# Design review: a minibinder for a Providencia putative tail fiber protein

The target was a putative tail fiber protein from Providencia containing a gp53-like C-terminal domain. The sequence used may represent only one domain.

Target sequence: MINTVKGESYTKAEGNTRYQPKGSYQASGDYATNSTVNSKFDAANSNANNRVPNTPKVNNKALSADISLNAGDVGAYTKAEVDNKIGAMGGKNTASKAARGWWKDASTGIIIQWGSDLTQKDTLKKFTFPTQFPNACFSVTATMNNATGNEAINVREFTKDYFSAIGINGRGSWWDFHFTWIAIGH

Starting binder, 93 residues: HRDRDRDRDRDRDRERARERRAASASIRSRFFGGAFDLSLLDDDELTRLSSYVSYAIHQTGGDPAALAALRVKINKLLADFDFEGIRDLVAAL

Predicted starting complex, target first:
């Protein structure tokens, strides 16, 4: 190498060793430290790791999008299924809450009726039910009110529309007696 | 049958008679207040009267004003021994 340079200069080879190469260098300014950058990355990673993963399932449905759950998914009846079950029970029970009244069981069609009446002297009297049994009267039970001895009410016949009865004293005579009664049918 | 069985039958008959008198006294106490001498009635008439009063009480729901009005009417009919009139009166309730 020719050392013809004045004693105040370097050769090309010496300059390449001593001087910084040409290029773009980082400008002076406000730079984040490695510590700050690493801290921000650690915080971001910690945030990402604390999120609920999308790998678990709800009712065998992936959490990769919005999910829908129906009543069957949670083992419940729908509103329609509940309404159908209520309707299959035959509706609501009804009644006439009166001294001469009735009660109807909607699910079975059983009807209970009751009343208060007077028998008739020397006469087999008919007593019409407050509401007529659609099909049949099964039984009538009658009791004399304020019996004082061997008096009785004798039910003779019953149909879906009425029953007949007498009031009889201890001597076999037929009188006007106050009695109450219950009838069962459908 | 034994004498013990006959004594039991007699005791039952006496108890039934007392029960009939107590029921009659109760009807008289509740309704007539001694306005009519009920000892004038035989057992059948007394039982009929008891039935008519019991039916009237039931039909009116025991309302004191309704029963007071009925008492006046029934006492008038009873004074004439008009049991058919009493029956017709309460049957219309």
């Amino acid at each position: 190498m020719i050392n013809t340079v004045k004693g105040e200069s370097y050769t090309k080879a010496e300059g390449n060793t001593r001087y910084q190469p040409k290029g773009s260098y980082q400008a002076s300014g406000d730079y984040a430290t490695n510590s700050t950058v690493n801290s921000k990355f650690d915080a971001a990673n910690s945030n990402a790791n604390n999120r609920v993963p999308n790998t678990p399932k709800v009712n065998n449905k992936a959490l990769s999008a919005d999910i829908s759950l129906n009543a069957g998914d949670v083992g419940a009846y729908t509103k329609a299924e509940v309404d159908n079950k209520i309707g299959a029970m035959g509706g609501k029970n009804t009644a006439s809450k009166a001294a001469r009244g009735w009660w109807k069981d909607a699910s079975t069609g059983i009807i209970i009726q009751w009343g208060s009446d007077l028998t008739q002297k020397d006469t087999l009297k008919k007593f019409t039910f407050p509401t007529q049994f659609p099909n049949a009267c099964f039984s009538v039970t009658a009791t004399m009110n304020n019996a004082t001895g061997n008096e009785a009410i004798n039910v003779r016949e019953f149909t879906k529309d009425y029953f007949s009865a007498i009031g009889i004293n201890g001597r076999g005579s037929w009188w006007d007696f106050h009695f109450t009664w219950i009838a069962i049918g459908h | 049958h034994r004498d013990r069985d006959r004594d039991r039958d007699r005791d039952r008959d006496r108890e039934r008679a007392r029960e009939r008198r107590a029921a009659s006294a109760s009807i008289r106490s509740r309704f007539f207040g001694g306005a009519f001498d009920l000892s004038l009635l035989d057992d059948d008439e007394l039982t009929r009267l008891s039935s008519y009063v019991s039916y009237a009480i039931h039909q009116t729901g025991g309302d004191p004003a309704a029963l007071a009005a009925l008492r006046v009417k029934i006492n008038k009919l009873l004074a004439d021994f008009d049991f058919e009139g009493i029956r017709d009166l309460v049957a219309a309730l």

The site combined the target's strand residues S116 to L118 and H178 with loops bearing N146, T148, E151, N169, R171 and W175 to F177. The binder met it mainly through helix 2, from D44 to H58, while its R87 on helix 4 formed a salt bridge with the target's D176.

Structures and outcomes alike were computed, and no assay decided any of them. All changes were made to the binder, and each mutant was compared with the baseline, the best design up to that point.

## 1. R16Y, T47Y and S54Q

With R16Y, T47Y and S54Q engineered in, the binder was predicted to be a looser partner. On helix 2, T47 had hydrogen-bonded to the target's T148 and E151, and S54 to its N146 and H178. R16 on helix 1 had only grazed the target. The mutant could not be placed reliably. Larger side chains may have disrupted those polar contacts, but no single change could be blamed.

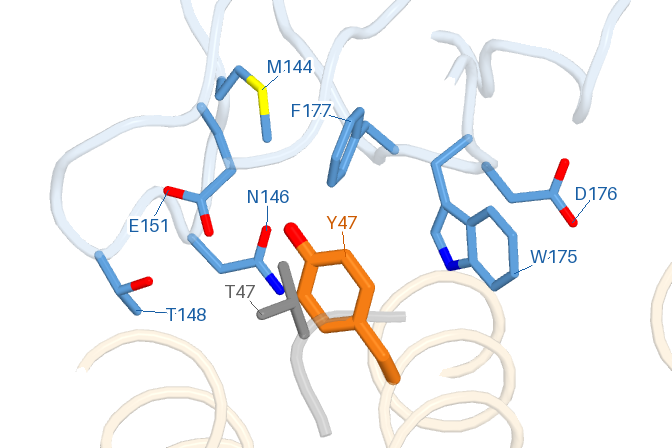
T47Y near the target's T148, E151 and F177, with the old side chain gray, the new one orange and target residues blue. In every panel, a dashed line is a polar contact in that particular model; a bond that most other predictions lack is treated as absent in the text.

## 2. R48I

In the R48I mutant, the binder's predicted hold on the target was about the same. Arginine and isoleucine both lay against the target's W175, suggesting that this helix 2 position supplied mainly nonpolar contact in the starting design. The baseline kept R48.

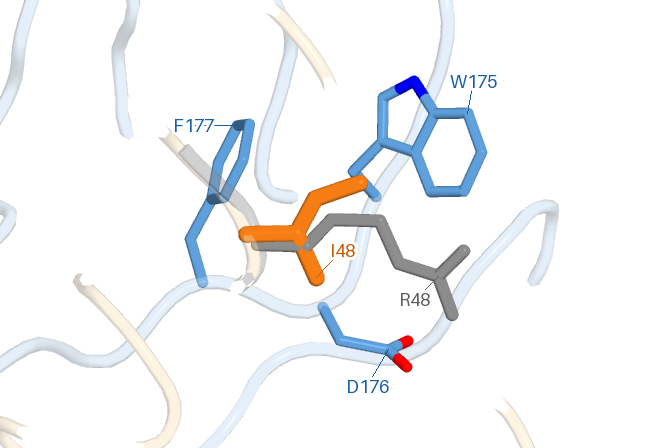
R48I beside the target's W175, D176 and F177.

## 3. Y55R

Under Y55R, the modelled interface became weaker. The tyrosine on helix 2 had rested against the target's D117, L118 and H178, with a backbone hydrogen bond to H178. No dependable arrangement emerged for the mutant. A flexible, charged side chain was probably a poor substitute for a broad ring beside leucine.

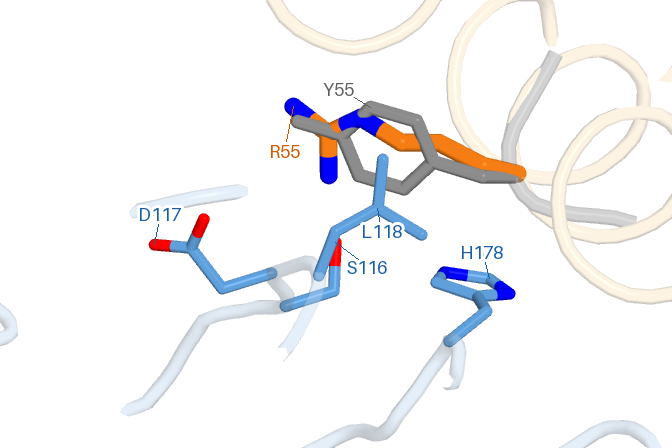
Y55R with the target's D117, L118 and H178.

## 4. R16K, Y55Q and R87G

Introducing R16K, Y55Q and R87G made the binder a looser partner in the prediction. R16 had been peripheral, but the other changes removed the ring lying on the target's L118 and the salt bridge to its D176. Either loss could have mattered, and the mutant's position was too uncertain to show what replaced them.

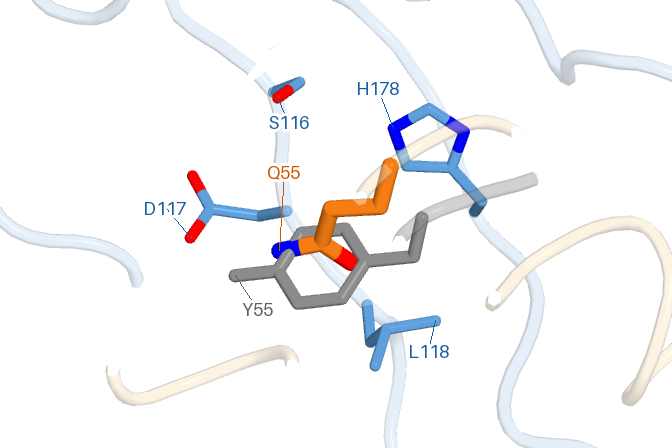
Y55Q near the target's S116, D117, L118 and H178.

## 5. A23L, D44H and Y52H

In the mutant carrying A23L, D44H and Y52H, the computed hold was weaker. D44 had formed a salt bridge with the target's R171, hydrogen-bonded to its N169 and touched its W175. Y52 had bonded to target D176, while A23 on helix 1 had little contact. The new complex was unreliable. Losing the negative charge opposite R171 was a plausible cause, though it was not tested alone.

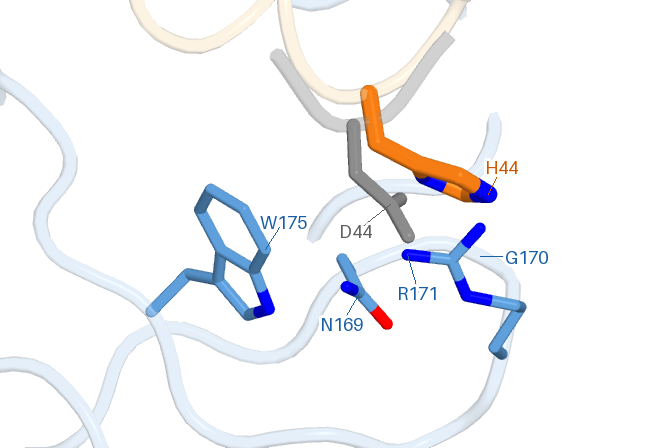
D44H facing the target's N169, R171 and W175.

## 6. Y52F

Under Y52F, the predicted interface became stronger. Removing the hydroxyl cost this helix 2 residue its hydrogen bond to the target's D176, but the ring stayed against that residue and also met target L118. The binder's R48 gained contact and a salt bridge with D176. Phenylalanine may have suited the nonpolar leucine while freeing the aspartate for a charged partner. Y52F entered the baseline.

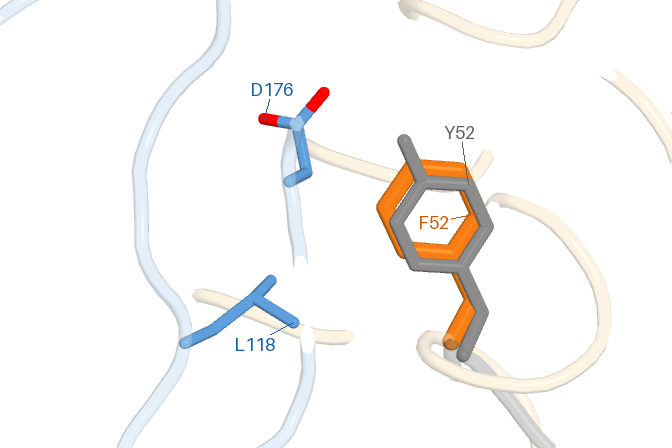
Y52F beside the target's L118 and D176.

## 7. R48Y

With R48Y built in, the binder was expected to be a far looser partner. In this baseline, R48 both leaned on the target's W175 and paired with its D176. Tyrosine could not supply that charge, and its rigid ring may have fitted poorly, although there was no trustworthy complex in which to check.

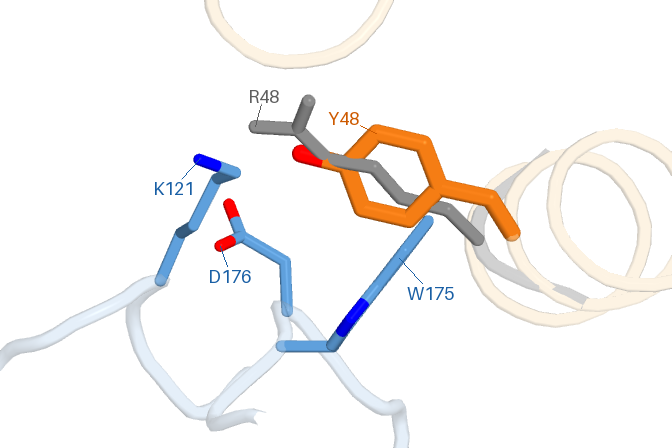
R48Y among the target's K121, W175 and D176.

## 8. S51M

The S51M mutant had a weaker predicted hold. Serine on helix 2 had hydrogen-bonded to the backbone of the target's H178. Methionine touched target residues D176 to H178 but lost that bond. The binder's I27 and S54 gained contacts, whereas its D44 and T47 lost some. The longer side chain probably shifted the helix where a small polar residue had let it sit close.

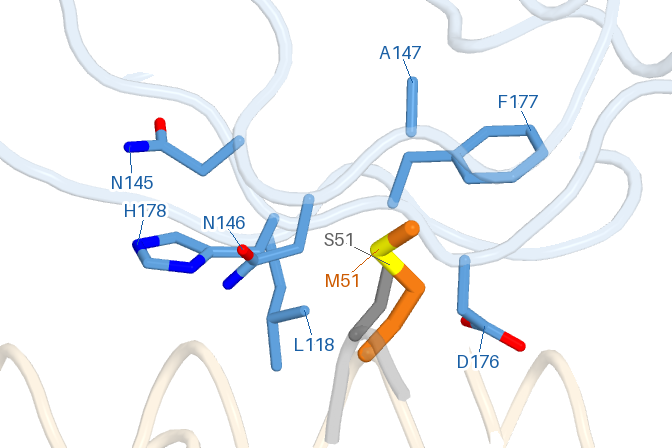
S51M against the target's D176, F177 and H178.

## 9. Y55H

Under Y55H, the computed interface became far weaker. Tyrosine's contacts with the target's D117, L118 and H178 gave way to a complex that could not be modelled with confidence. Aromatic character alone seemed insufficient here, perhaps because histidine is smaller and more polar.

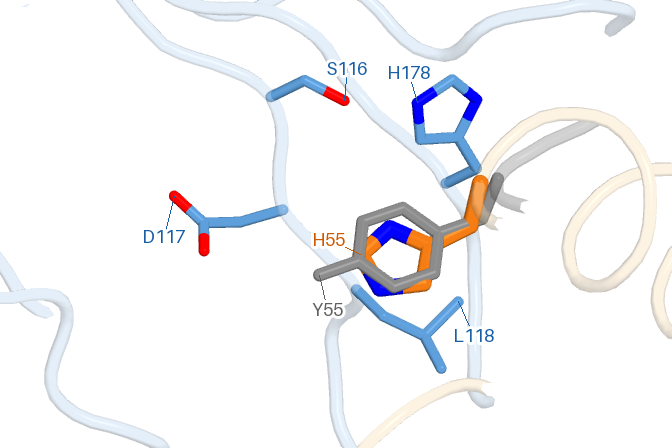
Y55H near the target's D117, L118 and H178.

## 10. H58N

Engineering in H58N left the binder an essentially unchanged partner in the prediction. Asparagine at this helix 2 position preserved the hydrogen bond to the target's S116 and the contact with its H178, giving up only the packing against S116. The ring appeared dispensable, but the baseline kept H58.

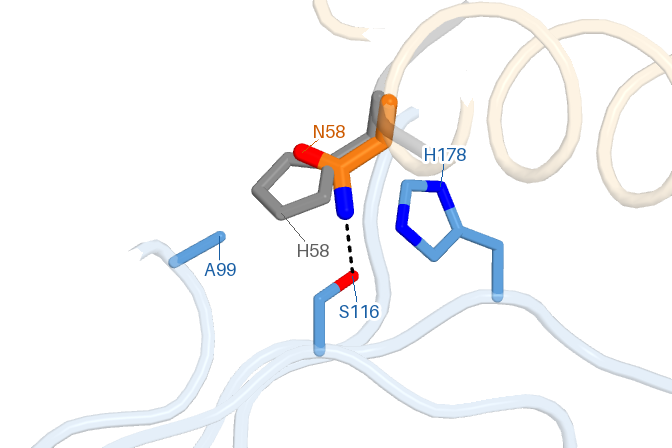
H58N with the target's A99, S116 and H178.

## 11. Y55L

In the Y55L mutant, the modelled hold was weaker. Leucine still touched the target's L118 and H178 and kept the backbone hydrogen bond, but it contacted target S116 in place of D117. A branched nonpolar side chain apparently covered this strand surface less well than a flat ring.

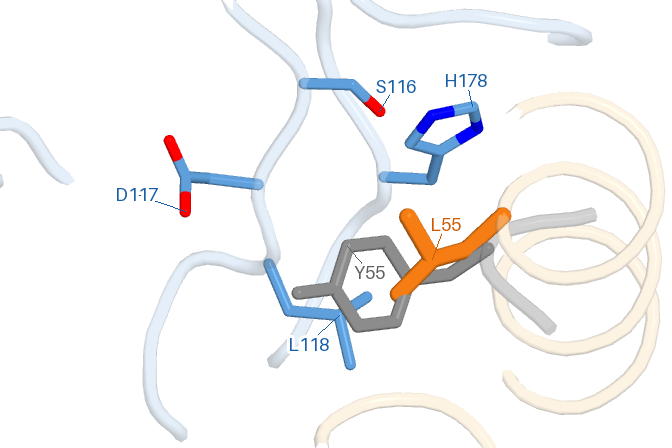
Y55L against the target's S116, D117, L118 and H178.

## 12. Y55F

Under Y55F, the interface was predicted to be neither stronger nor weaker. Phenylalanine reproduced tyrosine's contacts with the target's D117, L118 and H178, including the backbone bond. This suggested that the six-membered ring mattered and the hydroxyl added little. Y55 stayed in the baseline.

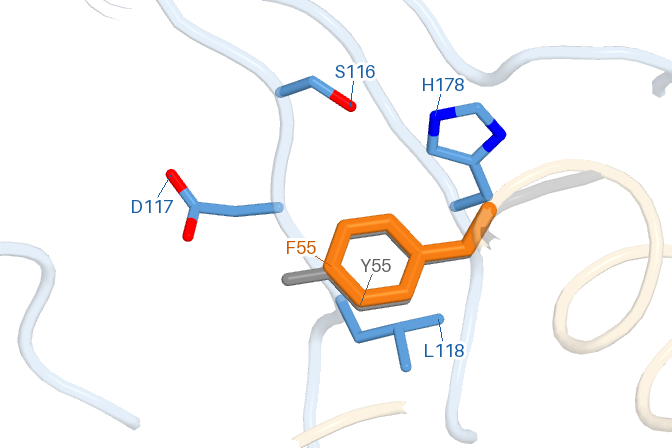
Y55F beside the target's D117, L118 and H178.

## 13. R87Y

With R87Y engineered in, the binder was predicted to be a tighter partner. By this stage, R87 on helix 4 had lost its starting salt bridge and only brushed the target's L118, Q120 and D176. Tyrosine settled against those residues and hydrogen-bonded to target K125. Elsewhere, binder I27 reached target N146, and binder T47 lost its packing against target E151. A neutral ring probably filled the space better than a positive charge near lysine. R87Y joined Y52F in the baseline.

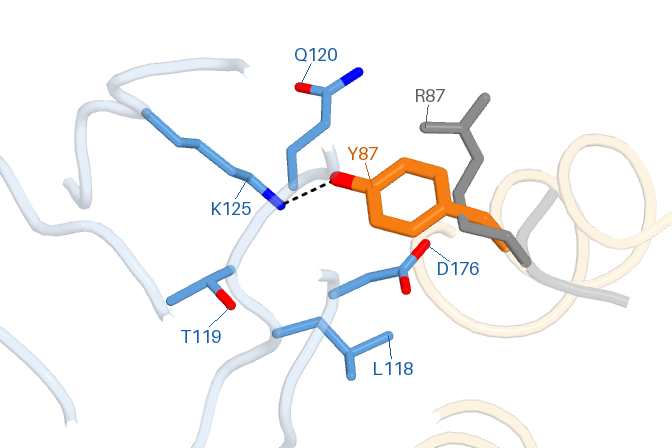
R87Y among the target's L118, Q120, K125 and D176.

## 14. Y55H alongside Y87

In this Y55H mutant, the predicted hold was far weaker. Histidine retained tyrosine's contacts and even added a hydrogen bond to the target's S116, while the binder's I27 and D44 lost their links to target N146 and N169, respectively. These differences did not readily explain so large a drop, though burying a more polar ring may have been costly.

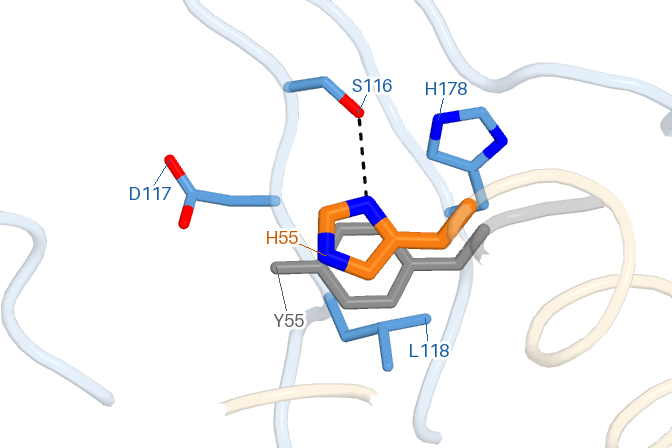
Y55H with the target's S116, D117, L118 and H178.

## 15. S24N, R28V and T47Q

Under S24N, R28V and T47Q together, the modelled interface became stronger. On helix 1, position 24 still only skimmed the target's T148, and position 28 had no consistent contact before or after. On helix 2, Q47 exchanged threonine's hydrogen bond to target T148 for one to E151, and touched the target's W175 as well as F177.

The binder's R48 also reached target K121, its S51 bonded to the backbone of target D176, and its S54 bonded to target N145. Some contacts disappeared, including the bond from binder D44 to target N169. Glutamine's longer reach was a plausible explanation, but no mutant isolated it. All three changes entered the baseline.

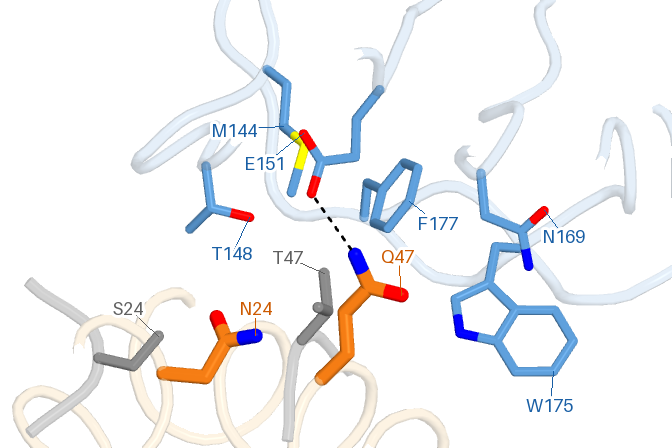
T47Q and S24N with the target's T148, E151, W175 and F177.

## 16. R48K

Introducing R48K gave a looser predicted partner. Lysine kept the salt bridge to the target's D176 and the contact with its W175, but no longer met its K121. The binder's Q47 also lost contact with W175, while its D44 gained a backbone hydrogen bond there. Charge alone seemed insufficient, and arginine's broader tip may have supported the surrounding packing.

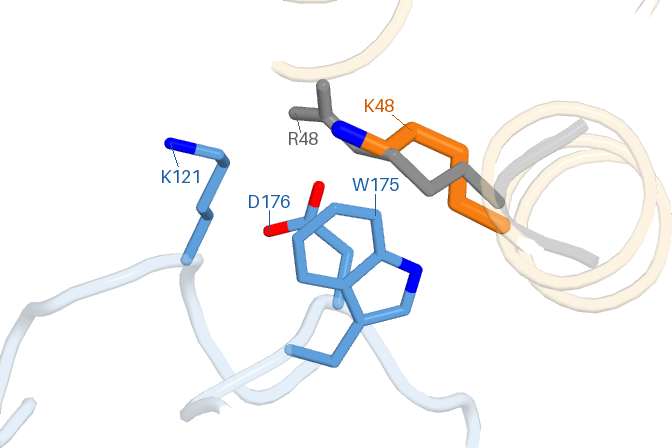
R48K near the target's K121, W175 and D176.

## 17. H58Q

In the H58Q mutant, the computed hold was about the same. Histidine had rested against the target's S116 and H178, whereas glutamine hydrogen-bonded to both and stayed against H178. At target D176, binder R48 gained packing and binder S51 lost its bond. The gains and losses may have cancelled, and H58 was retained.

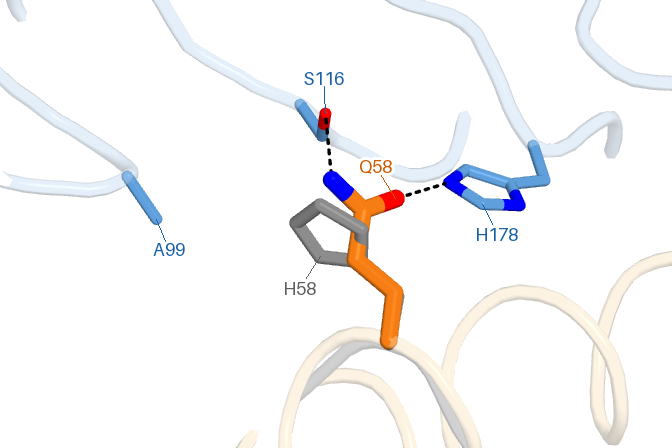
H58Q beside the target's A99, S116 and H178.

## 18. N24Q, Y87Q and A91L

Under N24Q, Y87Q and A91L, the predicted interface became far weaker. Y87 had lain against the target's L118 to Q120 and D176, bonding to its K125 and to the backbone of L118 and T119. Q87 offered only a hydrogen bond to D176. L91 on helix 4 gained contact with L118, and position 24 remained marginal. Hydrogen bonds along helix 2 also rearranged, with losses at Q47 and S54. Removal of the ring was the likeliest cause, although the changes were not separated.

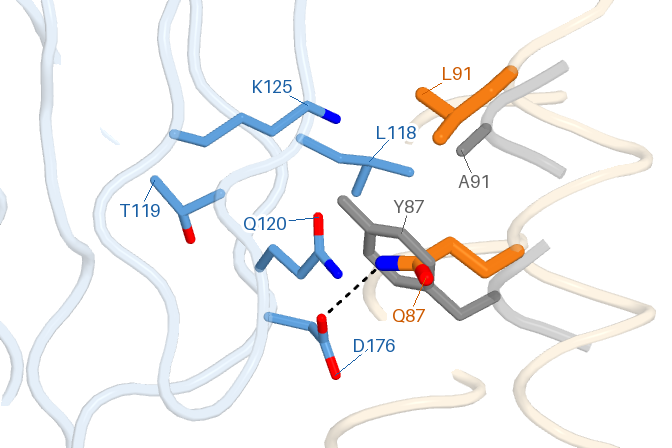
Y87Q and A91L near the target's L118, T119, Q120, K125 and D176.

## The best design and what the target wants

The best design was mutant 15, carrying S24N, R28V, T47Q, Y52F and R87Y. It was predicted to bind far better than the start, and its interface was modelled with confidence.

Final sequence: HRDRDRDRDRDRDRERARERRAANASIVSRFFGGAFDLSLLDDDELQRLSSFVSYAIHQTGGDPAALAALRVKINKLLADFDFEGIYDLVAAL

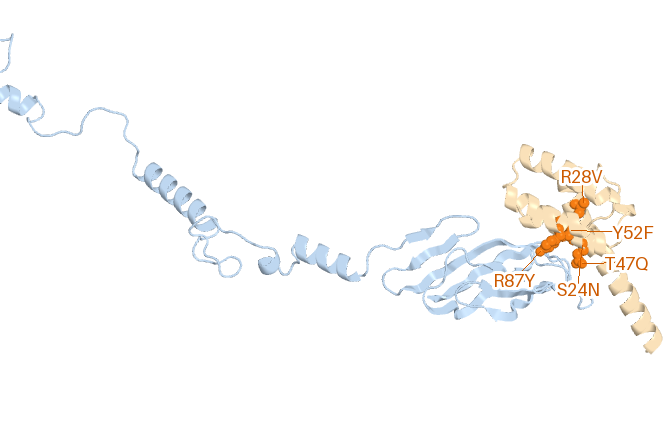
The whole final complex, with the target pale blue, the binder pale orange and side chains that differ from the start as orange spheres.

The predictions favored large aromatic side chains around the target's L118: phenylalanine at binder position 52, tyrosine or phenylalanine at 55, and tyrosine at 87, where it could also bond to target K125. Along the rest of helix 2, they favored arginine at 48 beside the target's W175 and D176, and a small hydrogen-bonding residue at 51. The best design also paired binder D44 with target R171, Q47 with target E151, and S54 with target N145, N146 and H178, though these positions were only varied in combination. Position 58 accepted histidine, asparagine or glutamine.

The predictions argued against histidine, arginine or leucine at binder position 55, tyrosine or lysine at 48, methionine at 51, and giving up the ring at 87.